The starting design is a nanobody that lays its three CDR loops and part of its framework against a cysteine proteinase inhibitor from a flowering plant.

Target: MAEANGERPARKLGGVRDAPAGRENDLEAIELARFAIAEHNSKTNAMLEFERLVKVRQQVVAGTMHHFTVEVKEAGGAKKLYEAKVWEKVWENFKQLQSFEPVGDAAAA

Starting nanobody: QVQLQESGGGLVQAGGSLRLSCVASGRNFSEREMVWFRQAPGKERKFVAAILGDQTNYAESVKGRFTISRDNAKNTVHLQMNSLKPEDTAVYYCHSYLLFRKPHYWGKGTQVTVSS

In silico complex, binder last:
């Protein structure tokens, strides 16, 4: 509930924002999304297979926190959506998976 | 294809203020992440502050004293530096990139010297 005085509308400064349209097809974005899946598989002994990069959002940190919505195929063949958070510092050639969590279906789109 | 030119550095007494500017050439300025770094003599280049759209982030050592801002009409990013300390002495570099693009651009740097 926002007060009329002194507060911005519901949008928060420093929050997560959509990447410009078309970033889901960017090869380097897809490479980072594949990195996230590989890291998750290694950490959890999972066998998720990349299907497509559905959504890219970004958050300014010391570097960039990428929020990827990825469609993957699970070992039984089911397709599911996950959100991966990847911290990147391009000036250090550094990347690190921060989280990898299931999300709801994107089928309504 | 982006050129970055910093200005506003100089010598200032501790407790003083300076305002750095970085003018960027080229297209898509409003989509670029703009970052200030600093490098003290003999030290590695360190992150200072970043701005992407209306989002900002700061190194802990400068929070509350430095403010990053951008003027998209003039393709310019600023770093307002207040309450300067001798440990803020460094060459300050402007850095620019579009996310997911290989070319990253650096300015030549501007010297900031804070005397006690």
């Amino acid at each position: 509930m926002a007060e009329a005085n002194g507060e911005r509308p519901a949008r928060k400064l420093g929050g997560v924002r959509d990447a410009p349209a078309g970033r889901e097809n960017d090869l380097e974005a897809i490479e980072l999304a594949r990195f996230a899946i590989a890291e998750h598989n290694s950490k959890t002994n999972a066998m998720l297979e990349f299907e497509r990069l559905v959504k890219v959002r970004q958050q300014v940190v010391a570097g960039t926190m990428h929020h990827f919505t990825v469609e993957v195929k699970e070992a039984g063949g089911a397709k599911k959506l996950y959100e991966a958070k990847v911290w990147e510092k391009v000036w250090e050639n550094f990347k690190q998976l921060q989280s990898f969590e299931p999300v709801g279906d994107a089928a309504a789109a | 294809q982006v050129q970055l030119q910093e200005s506003g550095g100089g010598l200032v007494q501790a407790g003083g203020s300076l305002r750095l500017s970085c003018v960027a050439s080229g297209r898509n300025f409003s989509e670029r992440e703009m970052v200030w770094f600093r490098q003290a003599p003999g030290k590695e280049r360190k992150f200072v502050a970043a701005i992407l759209g209306d989002q900002t982030n700061y190194a802990e050592s400068v929070k509350g004293r430095f403010t990053i801002s951008r003027d998209n009409a003039k393709n310019t990013v600023h770093l307002q530096m207040n309450s300067l300390k001798p440990e803020d002495t460094a060459v300050y570099y402007c850095h620019s990139y579009l996310l997911f693009r290989k070319p990253h651009y650096w300015g030549k740097g501007t010297q900031v010297t804070v005397s006690s």

Numbering is sequential along each chain, not by an antibody scheme, and residues are the binder's unless assigned to the target. CDR2 lies along the target's Val60 and Val61, while Phe37 and Trp106 meet target Trp91. In CDR3, Phe100 nestles between helices and strands, among target Arg23, Glu28, Ala29, Leu32, Val56, His66 and Phe68. All structures and outcomes here are computed, and none has been checked by experiment.

## Asp54→Asn/Tyr97→Pro

Could Asp54→Asn/Tyr97→Pro weaken the interaction with the target? Yes, it is predicted to. Asp54 in CDR2 grazes target Arg17, while Tyr97 in CDR3 hydrogen-bonds to target Thr64 and rests on target Val90. The variant has no reliable pose, and either the lost charge or the rigid proline could be responsible.

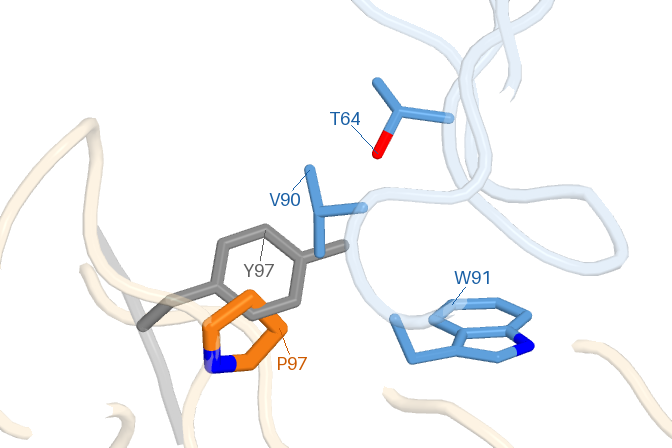
Tyr97→Pro is overlaid on the earlier pose, with the old side chain gray, the new one orange, and target Thr64, Val90 and Trp91 blue. In every panel, a dashed line is a polar contact in that particular model; the discussion ignores those that don't recur across predictions.

## Leu99→Ser

Can Leu99→Ser be made without losing binding? No, binding is expected to drop. Leu99 in CDR3 lies against target Gln58 and Thr64. With small, polar serine the binder cannot be placed confidently, suggesting that nonpolar bulk helps here.

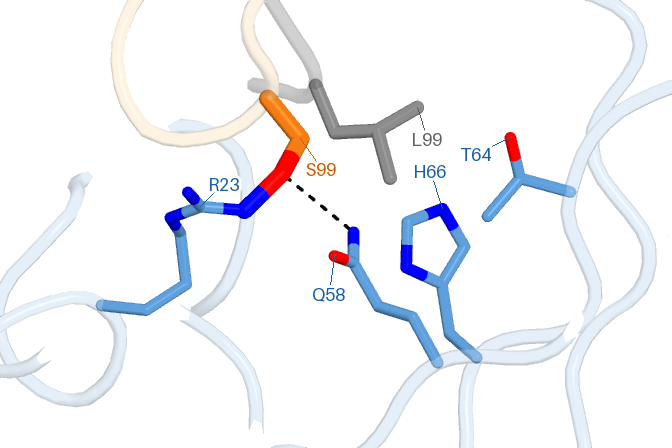
Leu99→Ser is shown with target Gln58 and Thr64.

## Phe100→Ser

Does Phe100→Ser favor or disfavor binding? It disfavors predicted binding. No dependable pose emerges, probably because serine cannot fill the ring's pocket beside target Leu32, Val56 and Phe68.

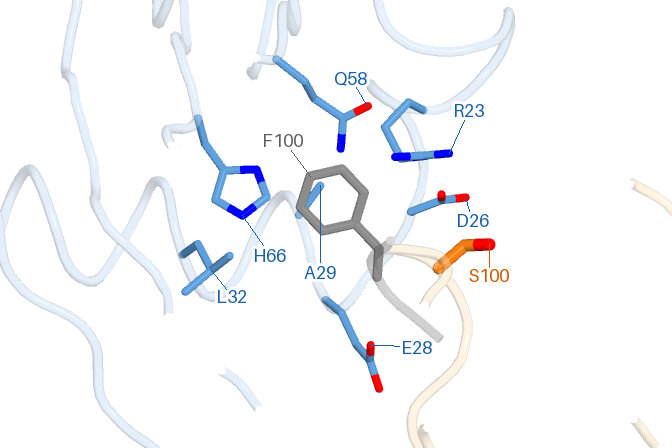
Phe100→Ser is shown with target Arg23, Leu32 and His66.

## Asn57→Leu/Phe100→Leu

Is binding preserved, improved or reduced following Asn57→Leu/Phe100→Leu? Modelled binding is reduced. Leucine cannot reproduce the side-chain hydrogen bonding of Asn57, which bonds to the backbone of target Val61, or the broad ring of Phe100. The pose is uncertain, and neither edit can be blamed alone.

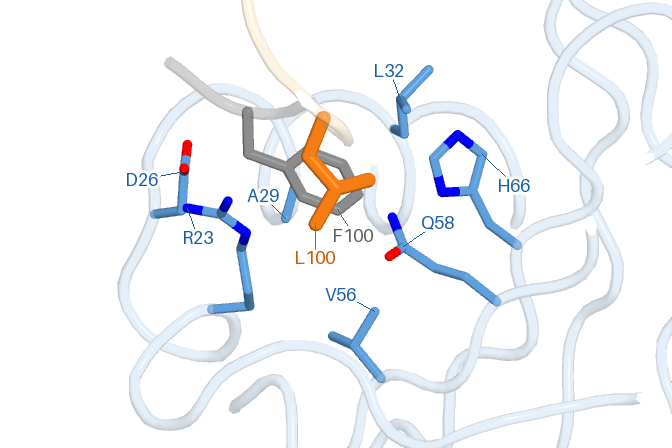
Phe100→Leu is shown with target Leu32, Val56 and His66.

## His104→Gln

Could His104→Gln weaken the interaction? Unlikely; it is predicted to stay similar. Glutamine keeps this CDR3 position against target Val90 and adds a hydrogen bond to its backbone, without evident benefit. The starting sequence remains the working design.

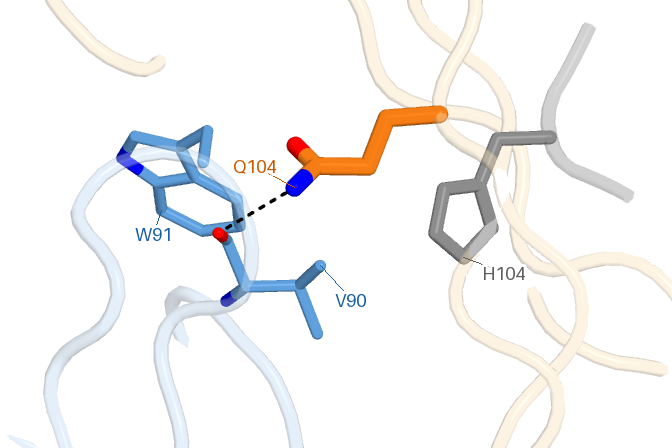
His104→Gln is shown with target Val90 and Trp91.

## Asn57→Gln

Is Asn57→Gln safe for binding? No, computed binding falls. Asn57 fits against target Val60 and Val61, whereas the glutamine variant finds no convincing pose. The same amide on a longer arm may crowd that surface.

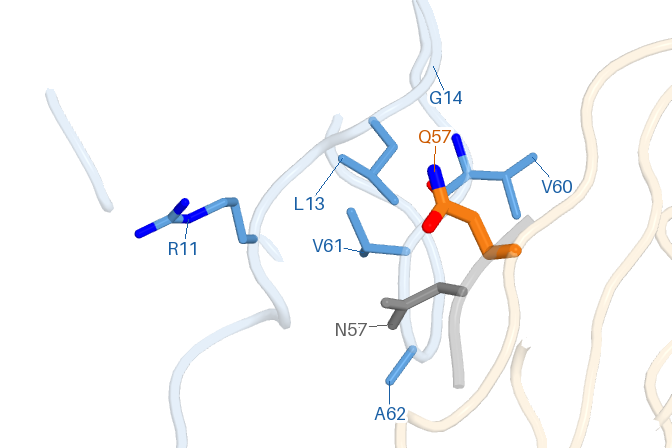
Asn57→Gln is shown with target Val60, Val61 and Ala62.

## Phe100→Ile

Does Phe100→Ile help or hinder binding? It is predicted to hinder it. Isoleucine is hydrophobic too, yet the binder's placement becomes uncertain. The pocket around target Leu32 and His66 seems to need a particular shape as well as a nonpolar occupant.

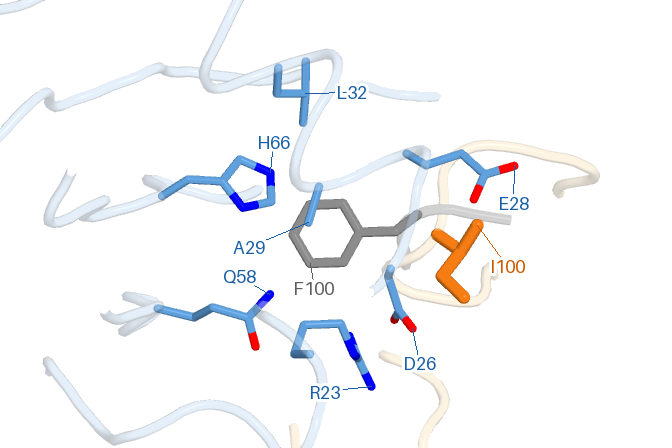
Phe100→Ile is shown with target Ala29, Leu32 and His66.

## Tyr97→Glu/Arg101→Leu

Is binding preserved, improved or reduced after Tyr97→Glu/Arg101→Leu? It is predicted to be reduced. Leucine removes a positive CDR3 charge near target Arg23, but glutamate replaces the ring that meets target Val90. With no trustworthy pose, the two effects cannot be separated.

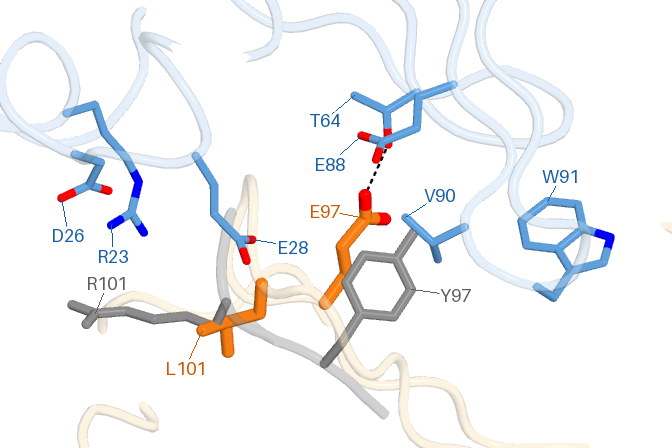
Tyr97→Glu/Arg101→Leu is shown with target Arg23, Thr64 and Val90.

## Asp54→Gly

Could Asp54→Gly weaken the interaction? Yes, weaker binding is expected. Asp54 only brushes target Arg17 and the variant's pose is unresolved, so contacts explain little. Lost charge or a floppier CDR2 might matter.

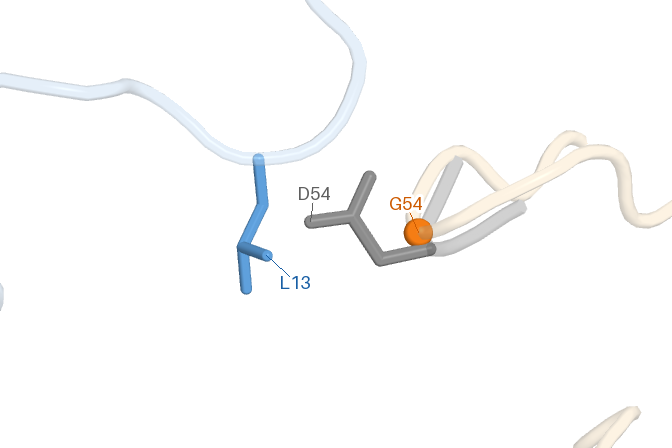
Asp54→Gly is overlaid on the earlier pose, with target Leu13.

## Asn57→Ala

Can Asn57→Ala be made without losing binding? Yes, predicted binding improves. Alanine gives up the hydrogen bond but still touches target Val60 and Val61. Together with the glutamine and leucine variants, this suggests that small size matters more here than polarity. Ala57 enters the working design.

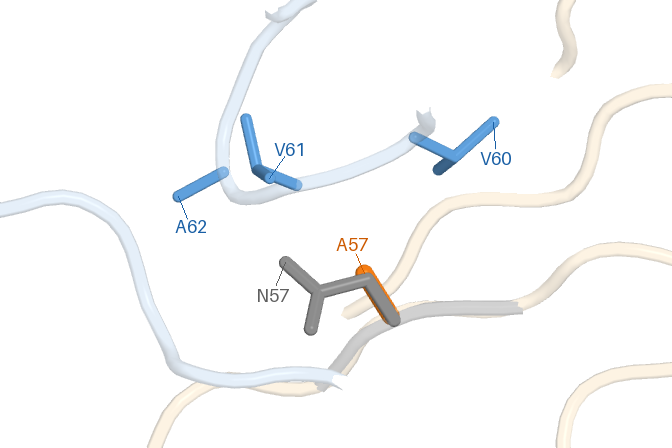
Asn57→Ala is shown with target Val60, Val61 and Ala62, the old binder laid onto the new pose.

## Thr56→Trp

Does Thr56→Trp favor or disfavor binding? It is predicted to do neither. Thr56 in CDR2 skims target Val60, while tryptophan leans on target Lys12. That loop contact apparently adds little, and the edit is not kept.

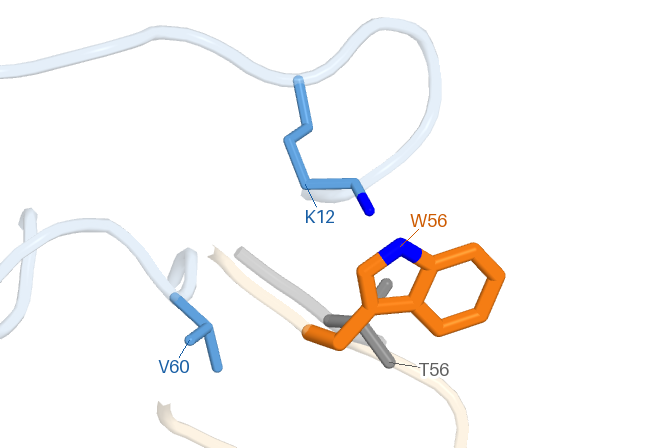
Thr56→Trp is shown with target Lys12 and Val60.

## Glu33→Met

Is binding preserved, improved or reduced following Glu33→Met? Predicted binding is greatly improved. This CDR1 position trades a hydrogen bond to target Thr64 for packing against target Val60, and Leu99 also loses contact with target Thr64. A flexible, nonpolar side chain probably suits the valine's surroundings better than a charge that is costly to bury. Met33 joins the working design.

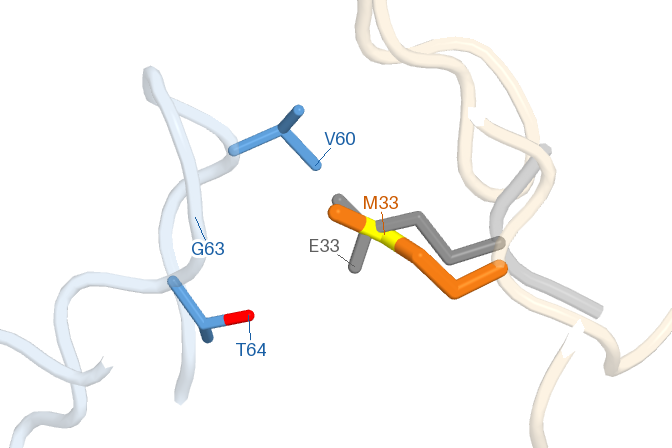
Glu33→Met is shown with target Val60, Gly63 and Thr64.

## Lys102→Glu

Could Lys102→Glu weaken the interaction? Yes, modelled binding weakens. Lys102 in CDR3 lightly touches target Glu28, so glutamate puts two negative charges close together, where they probably repel. Leu99 also loses a backbone hydrogen bond to target Arg23, though it regains contact with target Thor64. Lysine stays.

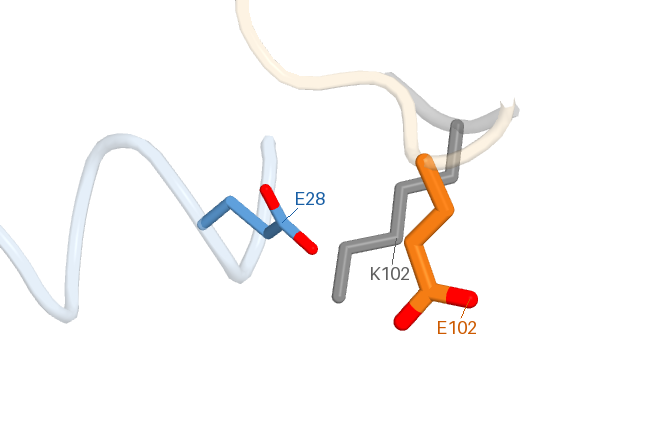
Lys102→Glu is shown with target Glu28.

## Leu52→Val/Tyr97→Trp

Is Leu52→Val/Tyr97→Trp safe for binding? No, predicted binding drops sharply. In CDR2, Leu52 reaches target Gln58 and Val60, but the shorter valine reaches only the latter. Tryptophan keeps tyrosine's contact with target Val90, while Asp54 loses a salt bridge that the working design makes with target Arg17. CDR2 may sit less snugly, though either edit could be the cause.

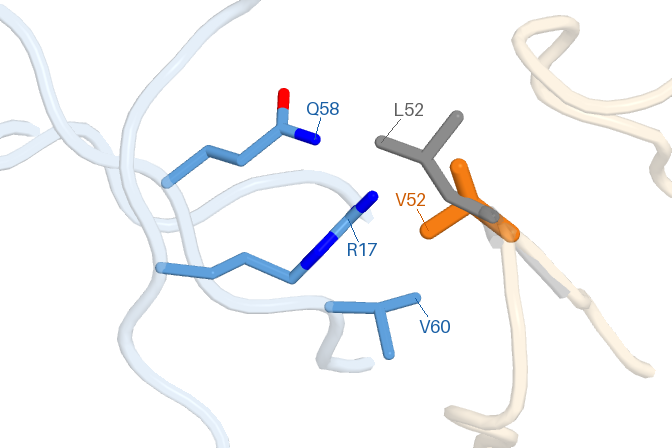
Leu52→Val is shown with target Arg17, Gln58 and Val60.

## Leu99→Val/His104→Gln

Does Leu99→Val/His104→Gln favor or disfavor binding? It favors predicted binding. Gln104 again hydrogen-bonds to the backbone of target Val90. Val99 only grazes the target and lacks leucine's backbone bond to target Arg23, while Gln55 loses its bonds to the backbone of target Gly15 and Val60.

These contacts do not readily explain the gain. His104→Gln alone makes little difference in the starting design, but the background has since changed, so credit stays with the pair. Both edits enter the working design.

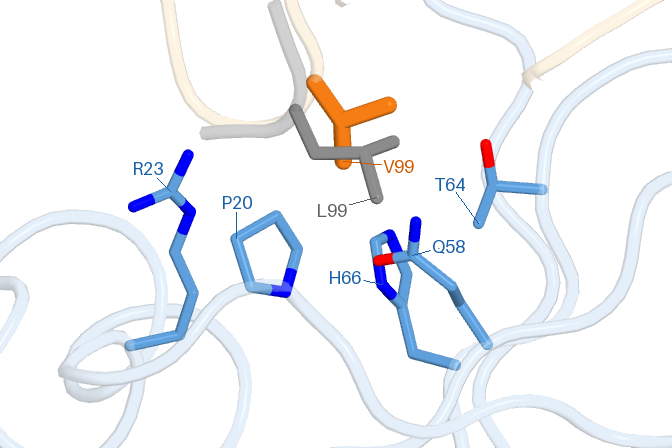
Leu99→Val is shown with target Arg23, Gln58, Thr64 and His66.

## Phe100→Pro

Is binding preserved, improved or reduced after Phe100→Pro? Computed binding is reduced. Proline still meets target Arg23, Glu28 and Ala29 but misses target Leu32, Val56, His66 and Phe68. Arg101 switches its salt bridging from target Asp26 to target Glu28 and Glu31, and Lys102 loses its bridge to target Glu28. The new pairings apparently cannot make up for an underfilled pocket.

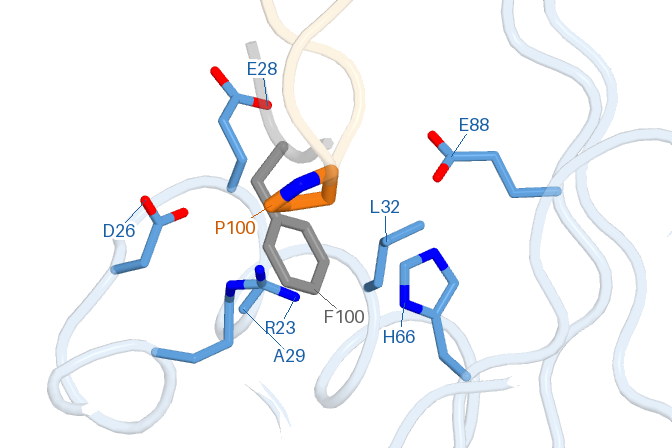
Phe100→Pro is shown with target Arg23, Glu28, Ala29 and Leu32.

## Val99→Phe/Phe100→Trp

Could Val99→Phe/Phe100→Trp weaken the interaction? Yes, a large loss is predicted. Trp100 lies against target Pro20 and Arg23, while Phe99 takes over part of the pocket, including target Leu32 and His66. Neither reaches target Val56 or Phe68. The added bulk seems to rearrange the loop, though neither edit is tested alone.

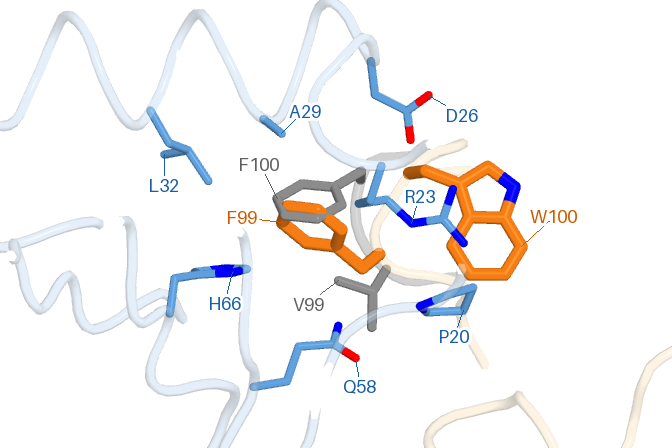
Val99→Phe/Phe100→Trp is shown with target Pro20, Arg23, Leu32 and His66.

## What the target wants

The best design carries Glu33→Met/Asn57→Ala/Leu99→Val/His104→Gln. Its interface is modelled with confidence, and it is predicted to bind far better than the start.

Final nanobody: QVQLQESGGGLVQAGGSLRLSCVASGRNFSERMMVWFRQAPGKERKFVAAILGDQTAYAESVKGRFTISRDNAKNTVHLQMNSLKPEDTAVYYCHSYLVFRKPQYWGKGTQVTVSS

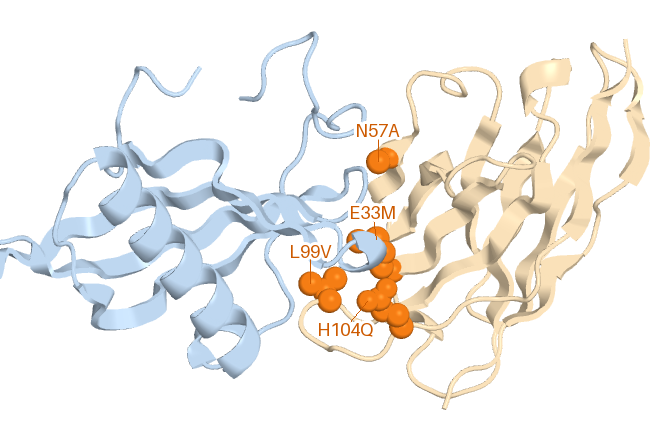
The final complex has the target in pale blue, the binder in pale orange and the changed side chains as orange spheres.

The predictions favor phenylalanine at binder position 100, reaching target Leu32, Val56 and Phe68. Around target Val60 they favor nonpolar side chains of fitting size: methionine at 33, alanine at 57 and, less certainly, leucine at 52. Phe37, Phe47, Tyr97 and Trp106 provide aromatic cover for target Val90 and Trp91, although only Tyr97 is ever edited, and never alone. Valine at 99 and glutamine at 104 are favored together, and Asp54 and Lys102 complement the charges of target Arg17 and Glu28.

The predictions argue against smaller, nonaromatic residues at 100, enlarging 99 and 100 together, serine at 99, longer side chains at 57, glycine at 54 and a negative charge at 102.